Student: A tyrosine sits among aliphatic side chains at this site on ribonuclease VapC from Streptomycetaceae. What does a nanobody need to bind there?

The target is: MIYLLDTNVVSEITTRPKPAPAVVAWARSVPSTGLYLSVITIAEIEAGIAATPDLVRRAVFERALESIRVDYSDRIAAVGEQEALAYLALHRKLKSTGTSIDPPDALIAATALANGWTLVSRNVKHLARTGALLLNPWEYEG

The starting nanobody is: QVQLVESGGGLVQAGGSLRLSCAASGSVSSKDPMGWYRQAPGKQRELVAAILSPDETVYADSVKGRFTLSRDNAKNTVYLQMNSLKPEDTAVYYCNVFRLISYWGQGTQVTVSS

The predicted pose of the binder on its target:
């Protein structure tokens, strides 16, 4: 089983000083070989680091991101041809139903759709219209 | 799995010193970044100090010059030497390992009386 972590899950388990216990318990219940990240999530985290004015906090976040890049170098999903095709198909579907999803979220959902992976997110209600398989780790019961 | 055990907390008068220890066990490497956070009553948990690499240690402004963080790689243990303690340093101190899934200890209470 492969789980694609969206950005809010990664932020919760990596840098939040007091992460939700359910999310942490879920993340620890999955073998590390089953945890994948999108290249879009890496970019969003880098943008958040660049916007952090506290130099000490920024340095901590930069080191955390570098550790992820090293440890998960083979599990960062790119946006290749199949992901791009899935994204455009998803965009057409959402447009036809009047649904709006920000491009970063739509690209991450398209990545899950293209690969048949489960998208792990807090925003399952918002993402439900994508047709991706969804899991909300804040609702994990052990 | 990783376990972190903090020790060395206690009650001390203002101007005094304490040394906190955090022993890491399990799958922690001497290259994993480690640090200390604290949480005072009614406040959010805040960074105190972290060893990010062998050449980079960072401190919160409120503790610079008073606290020193060091690491014993042979024991996978970090030490926080806290000098010139103030009542404002009163908090539960938590050890942390920085990874995709961060690990935290149970905390050790430090109380500084005036």
């Amino acid at each position: 089983m492969i789980y694609l972590l969206d950005t809010n899950v990664v932020s919760e388990i990596t840098t939040r000083p007091k992460p939700a216990p359910a999310v942490v318990a879920w993340a620890r219940s999955v073998p590390s070989t089953g945890l994948y990240l999108s290249v879009i999530t890496i970019a969003e985290i880098e943008a958040g680091i660049a916007a952090t004015p506290d130099l000490v906090r920024r340095a901590v976040f930069e080191r955390a991101l570098e550790s992820i890049r090293v440890d998960y170098s083979d599990r960062i999903a790119a946006v290749g041809e199949q992901e791009a095709l899935a994204y455009l198909a998803l965009h057409r579907k959402l447009k036809s139903t009047g649904t709006s999803i920000d491009p970063p979220d739509a690209l991450i959902a398209a990545t899950a759709l293209a690969n048949g992976w489960t998208l792990v997110s807090r925003n399952v209600k918002h993402l439900a219209r994508t047709g991706a398989l969804l899991l909300n780790p804040w609702e994990y019961e052990g | 799995q990783v376990q972190l055990v903090e020790s060395g907390g206690g009650l001390v008068q203002a101007g005094g010193s304490l040394r906190l220890s955090c022993a890491a066990s399990g799958s922690v490497s001497s290259k994993d970044p480690m640090g200390w956070y604290r949480q005072a009553p009614g406040k959010q948990r805040e960074l105190v100090a972290a060893i990010l690499s062998p050449d980079e240690t960072v401190y919160a402004d409120s503790v610079k010059g008073r606290f020193t963080l060091s690491r014993d790689n042979a024991k996978n243990t970090v030490y926080l030497q806290m000098n010139s303690l103030k009542p404002e340093d009163t908090a539960v101190y938590y050890c942390n390992v920085f990874r995709l899934i961060s690990y935290w200890g149970q905390g050790t209470q430090v109380t500084v009386s005036s």

Tutor: All the structures and binding outcomes here come from computation, and none is measured. Numbering runs sequentially along each chain, with no antibody scheme. At the start, the binder's CDR3 lies against target I13, T14 and R28 and reaches that tyrosine, Y72. CDR1 and CDR2 meet the target helix carrying V56, V60 and R63, while the framework covers target P17. Each variant is made from the best design so far, the template.

Student: Does L100I in the binder's CDR3 weaken or strengthen its grip?

Tutor: It greatly weakens the predicted grip. Binder L100 nestles among target V10, I13, L37, I68 and Y72, and its backbone hydrogen-bonds to target T14. The variant has no reliable placement, so its contacts are unknown. Isoleucine is just as hydrophobic but branches nearer the backbone, which suggests that shape matters in this pocket.

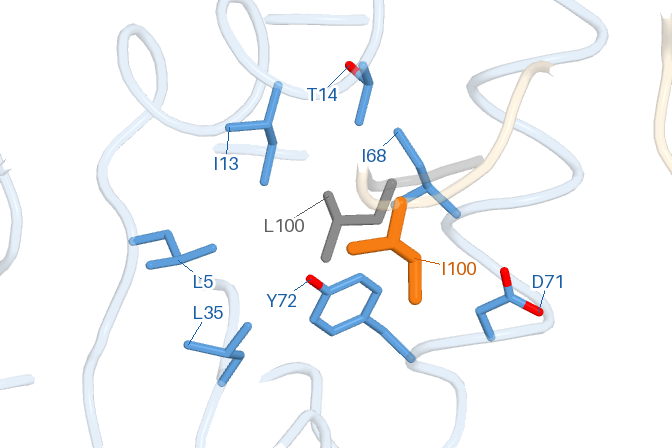
L100I is shown with the old side chain gray, the new one orange, and target residues including I13, T14, I68 and Y72 blue. Here and below, any dashes link polar atoms that lie close in one sampled model; the discussion ignores those that don't recur across predictions.

Student: Do L100H and Y103D together give better affinity than the template has?

Tutor: No, the predicted affinity is far poorer, and the binding arrangement is uncertain. Histidine brings polar atoms to the leucine's hydrophobic pocket, while aspartate removes the CDR3 ring that rests against target R28. Either change could be responsible.

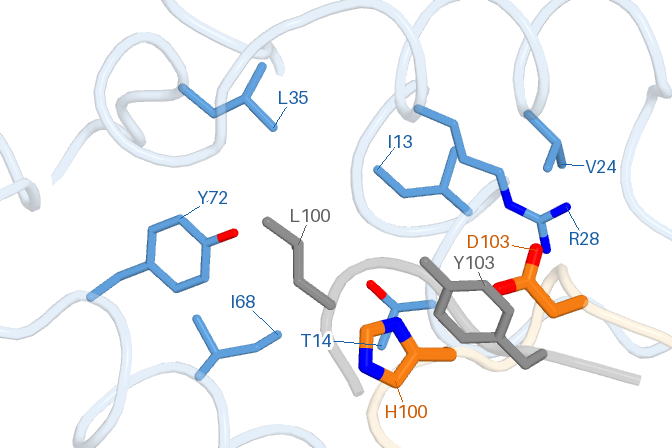
L100H and Y103D are overlaid on the template's pose, near target I13, R28, I68 and Y72.

Student: Is there any binding benefit from S53W in CDR2?

Tutor: Yes, a predicted benefit, and this becomes the template. The serine only grazes target R63, whereas the tryptophan hydrogen-bonds to it through its backbone. Binder L52 loses its own backbone bond to that arginine, but binder D32 gains a hydrogen bond to target S67, and binder P33 and L47 gain contact with target A64 and V56, respectively. The benefit may come from the binder settling differently along the helix, since the new ring has no evident packing partner.

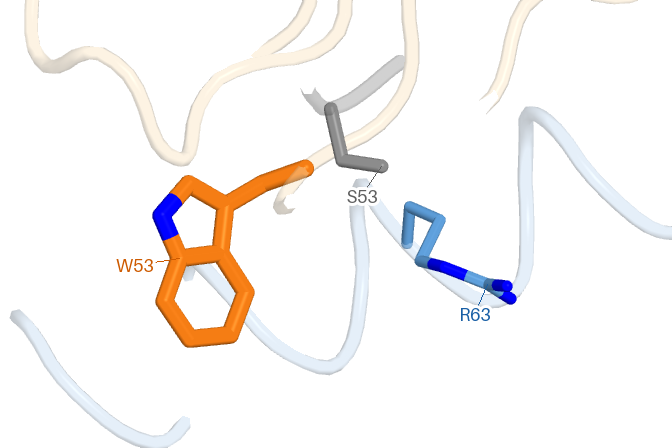
S53W is shown beside target R63.

Student: Would a P33L variant be preferred over this template for engaging the target?

Tutor: No, the template is predicted to bind far better. Binder P33, in CDR1, sits against target R63 and A64. With leucine there is no trustworthy model of the complex. Its longer side chain may fit poorly against the helix, though that is only an inference.

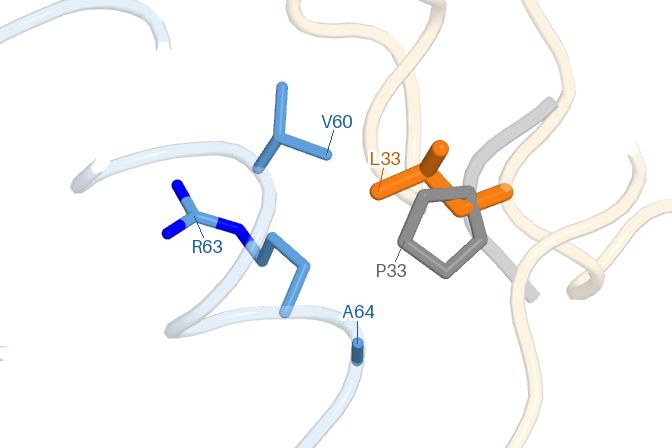
P33L is overlaid on the template's pose, beside target V60, R63 and A64.

Student: How would you rate I101V as a change to binding?

Tutor: Very harmful, by the prediction. Binder I101, in CDR3, leans on target A27 and R28. Valine keeps the branching but is a carbon shorter, so it may not reach that helix as well. The variant cannot be placed with confidence, which leaves the size of the loss unexplained.

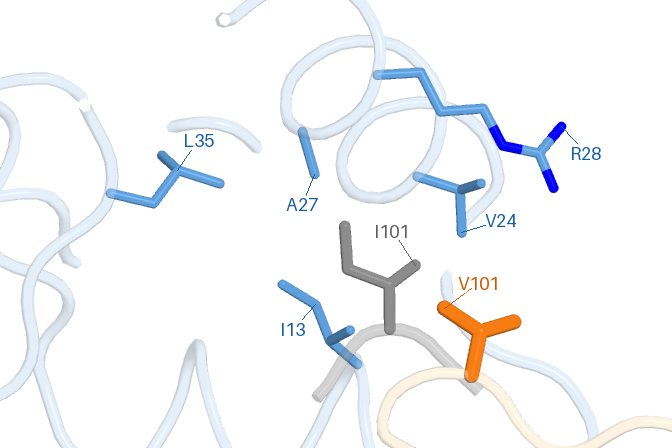
I101V is shown with target I13, V24, A27, R28 and L35.

Student: Does combining P33I with S102T loosen or tighten the grip?

Tutor: It tightens the modelled grip, and both changes join W53 in the template. Binder I33 keeps the proline's contacts with target R63 and A64. Binder T102, like the serine, pairs its backbone with target I13, touches target T14 and hydrogen-bonds to that residue's backbone, though a backbone bond to target R28 goes.

Elsewhere, binder F98 gains contact with target T14, and binder L52 leaves target A59. Binder D32 loses its bond to target S67 but also escapes the like charge of target D71. Both new side chains branch close to the backbone and may steady their loops, but neither can take the credit alone.

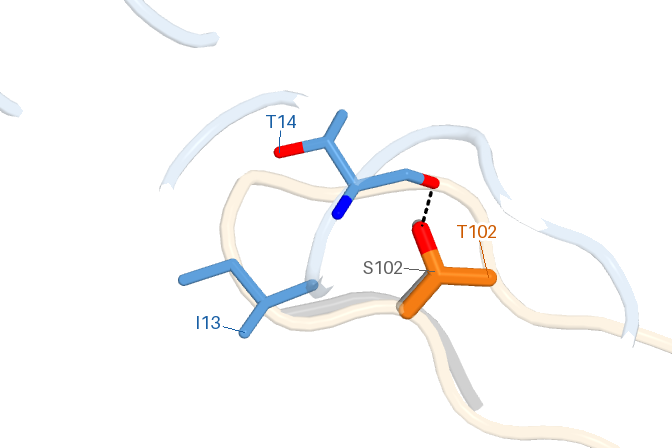
S102T is shown beside target I13 and T14.

Student: Is affinity any better with D32N and T102A?

Tutor: No, it is predicted to be much poorer, with no dependable structure to inspect. Binder D32 has no lasting target contact in this template, whereas alanine at 102 removes the hydroxyl that bonds to the backbone of target T14. That makes T102A the likelier culprit, although this pair cannot settle it.

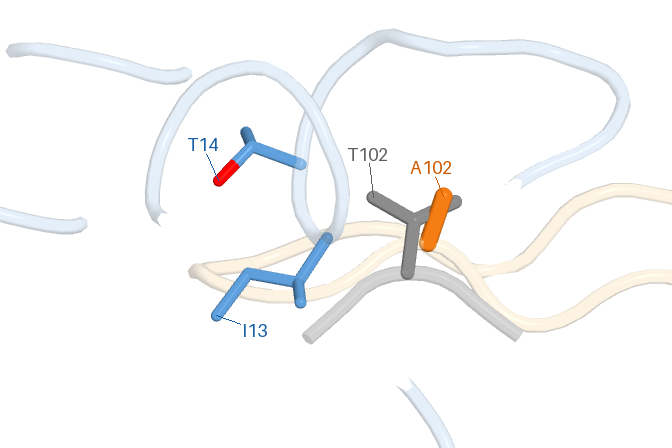
T102A is overlaid on the template's pose, next to target I13 and T14.

Student: Does binding gain anything from S29T with F98E?

Tutor: Nothing. The pair is a large predicted liability. Binder S29, in CDR1, makes no steady contact, but F98 in CDR3 lies against target T14, T15, V60, F61 and A64. Burying a glutamate's charge on that largely nonpolar patch would probably be costly, though the variant's own contacts are unresolved.

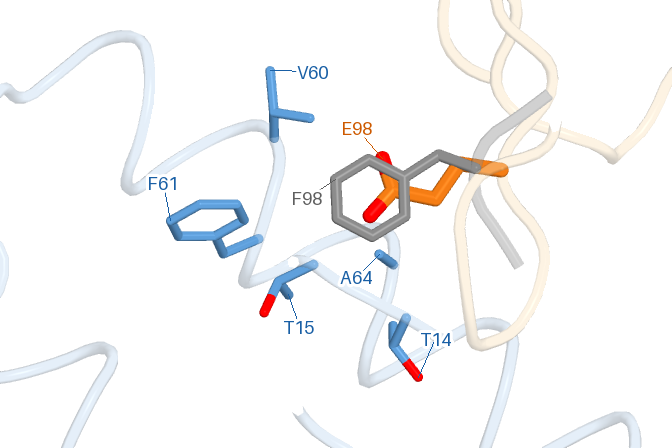
F98E is overlaid on the template's pose, among target T14, T15, V60, F61 and A64.

Student: Would I101V be preferred now that the template carries I33 and T102?

Tutor: No, the template is again expected to bind far better. Here binder I101 rests only against target A27, yet shortening it still leaves the nanobody without a convincing placement. The changes at 33 and 102 do not appear to make valine acceptable.

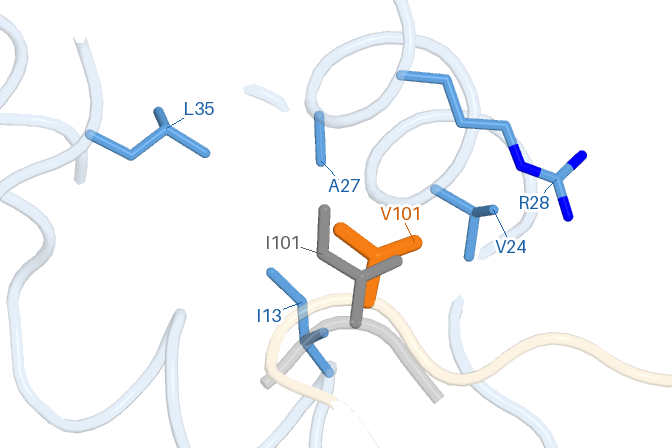
I101V is shown near target V24, A27 and R28.

Student: How do Y59F and L100I rate together?

Tutor: Most likely very harmful to binding, according to the model. Binder Y59, in CDR2, only brushes target V56, while L100 still fills the pocket by target I68 and Y72. No new contacts can be trusted. The earlier loss with L100I alone suggests it is enough to explain this one, so we learn little about Y59F.

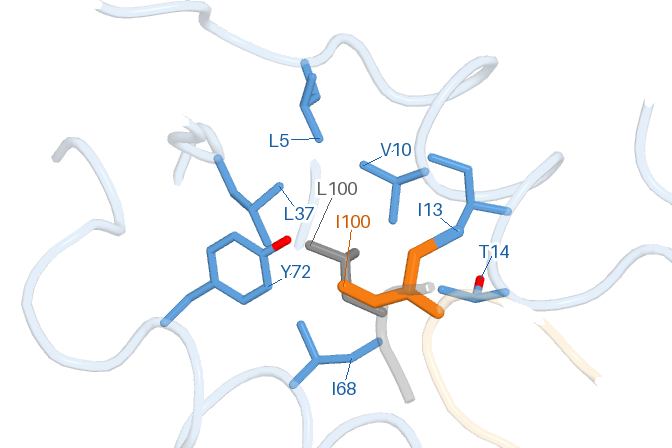
L100I is shown among target V10, I13, L37, I68 and Y72.

Student: Does L100F make the hold weaker or stronger?

Tutor: Much weaker, in the prediction. A phenyl ring might seem a good partner for target Y72, but it is wider and more rigid than leucine. The pocket lined by target V10, I13 and I68 may lack room for it, although the modelled complex is too uncertain to show a clash.

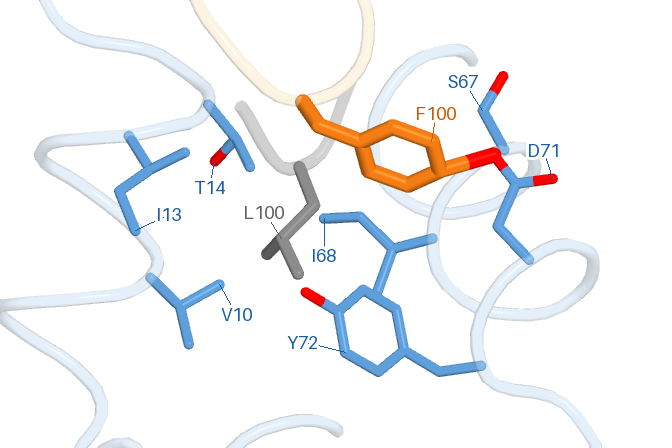
L100F is shown with target V10, I13, T14, I68 and Y72.

Student: Do P54W and L100M improve on the template's affinity?

Tutor: No, computed affinity is far poorer, and no clear binding arrangement emerges. Binder P54, in CDR2, has no stable target contact, though replacing a proline could alter the loop. Methionine at 100 is hydrophobic but flexible and unbranched, so it may fill the leucine's pocket less snugly. The two effects cannot be separated.

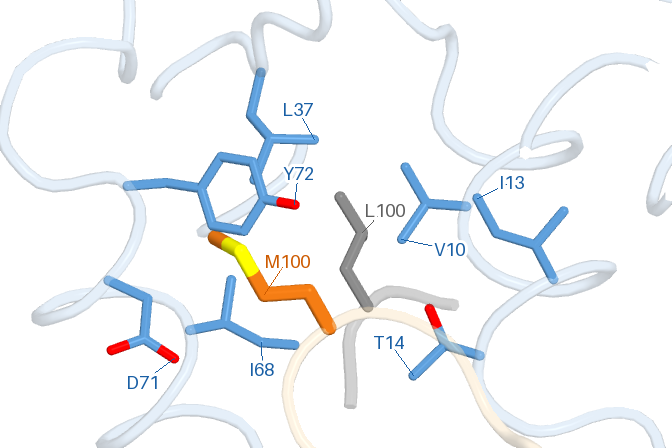
L100M is overlaid on the template's pose, among target V10, I13, L37, I68 and Y72.

Student: Is there any benefit from T102A by itself?

Tutor: None. It is a major predicted liability. Binder A102 keeps the backbone pairing with target I13 and even gains a backbone bond to target R28. However, it loses both the side-chain hydrogen bond to the backbone of target T14 and the packing against that residue. Serine and threonine can each supply these, so a small hydroxyl-bearing side chain seems important here.

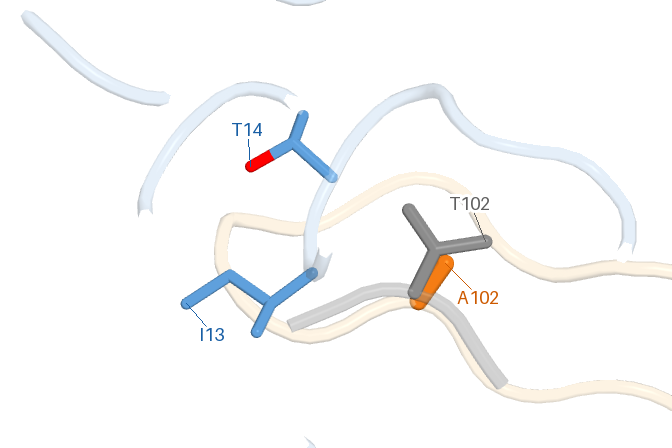
T102A is shown beside target I13 and T14.

Student: Would a variant with I33L and F98Y be preferred for engaging the target?

Tutor: No, the template binds far better in the model, and the variant's position is unreliable. Binder I33 meets target R63 and A64, and leucine has already fared badly in that spot. Tyrosine at 98 adds a hydroxyl near target V60 and F61, where it might lack a partner. Either change, or both, may be to blame.

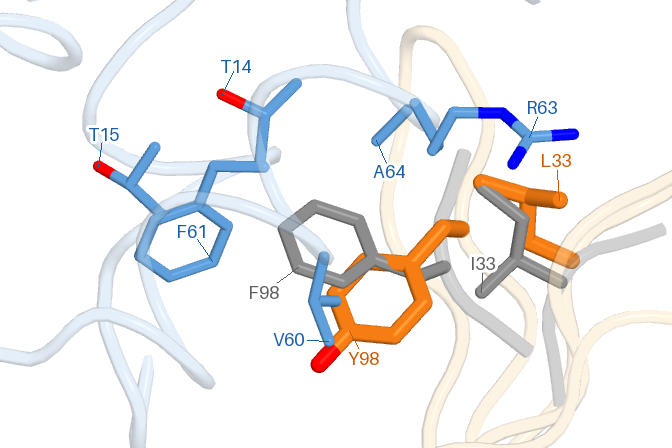
F98Y and I33L are shown with target T14, T15, V60, F61, R63 and A64.

Student: What is your rating of W53S with F98P?

Tutor: Beneficial for predicted binding, and this becomes the template. Back as serine, binder residue 53 loses its backbone bond to target R63. Binder P98 gives up the phenylalanine's broad contact and only skims target A64, and binder T102 loses its packing against target T14. In return, binder L52 regains target A59, and binder I101 both rests against target R28 and bonds to it through its backbone.

Those contacts do not fully explain the gain. Proline may hold CDR3 in a shape that suits the target, but neither change is tested alone on this template.

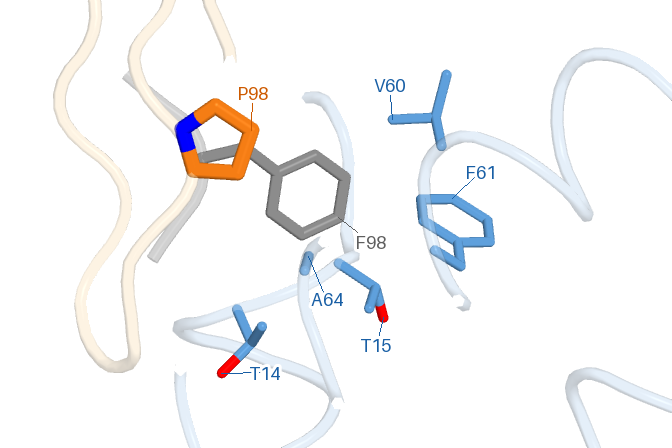
F98P is shown with target T14, T15, V60, F61 and A64.

Student: Do Y59W and I101D weaken or strengthen the grip?

Tutor: They sharply weaken the predicted grip, leaving no credible placement. Binder Y59 has only a glancing contact with target V56, whereas I101 lies against target A27 and R28. Aspartate could in principle pair with the arginine, but it sacrifices nonpolar bulk, as valine does to a lesser degree. The large tryptophan may also contribute.

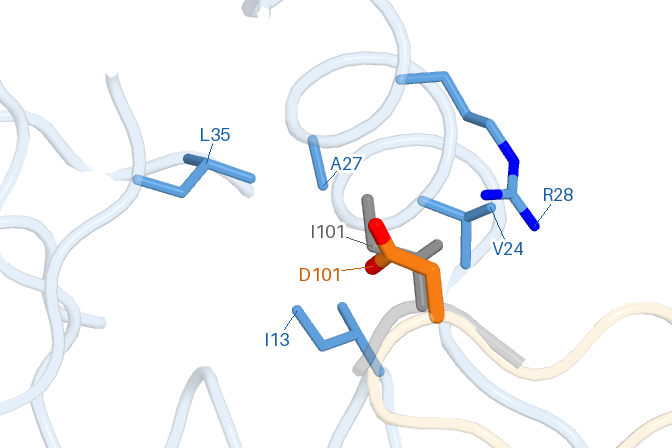
I101D is overlaid on the template's pose, near target V24, A27 and R28.

Student: Which design comes out best overall?

Tutor: The one carrying P33I, F98P and S102T, with position 53 back to serine. It is predicted to bind far better than the starting nanobody, and its interface is modelled with confidence.

Its sequence is: QVQLVESGGGLVQAGGSLRLSCAASGSVSSKDIMGWYRQAPGKQRELVAAILSPDETVYADSVKGRFTLSRDNAKNTVYLQMNSLKPEDTAVYYCNVPRLITYWGQGTQVTVSS

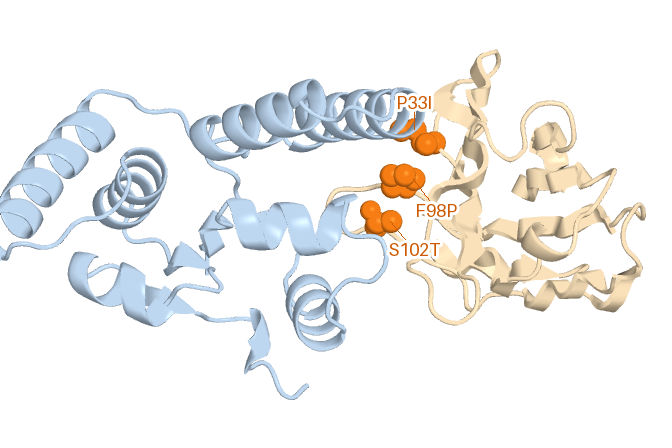
The whole complex shows the target in pale blue and the binder in pale orange, with the side chains from P33I, F98P and S102T as orange spheres.

Student: So what does this target want from a binder?

Tutor: The predictions favor a closely fitted CDR3 whose backbone pairs with target I13 and T14. They favor leucine at binder position 100 for the hydrophobic pocket by target Y72, isoleucine at 101 against target A27 and R28, and a small hydroxyl side chain at 102, threonine in the best design.

Around that core, binder Y103 meets target R28, and binder R45 and W104 cover target P17. Binder I33, L47, L52 and V58 lay nonpolar side chains along the target helix from V56 to A64. Position 98 need not be aromatic, since proline serves alongside S53.

The predictions argue against reshaping binder L100, shortening I101, removing the hydroxyl at 102 or putting leucine at 33. Acidic residues at 98, 101 and 103, and tyrosine at 98, also look unfavorable, though they appear only in paired changes. At this site, a chemically similar side chain is often a poor substitute for one of the same shape.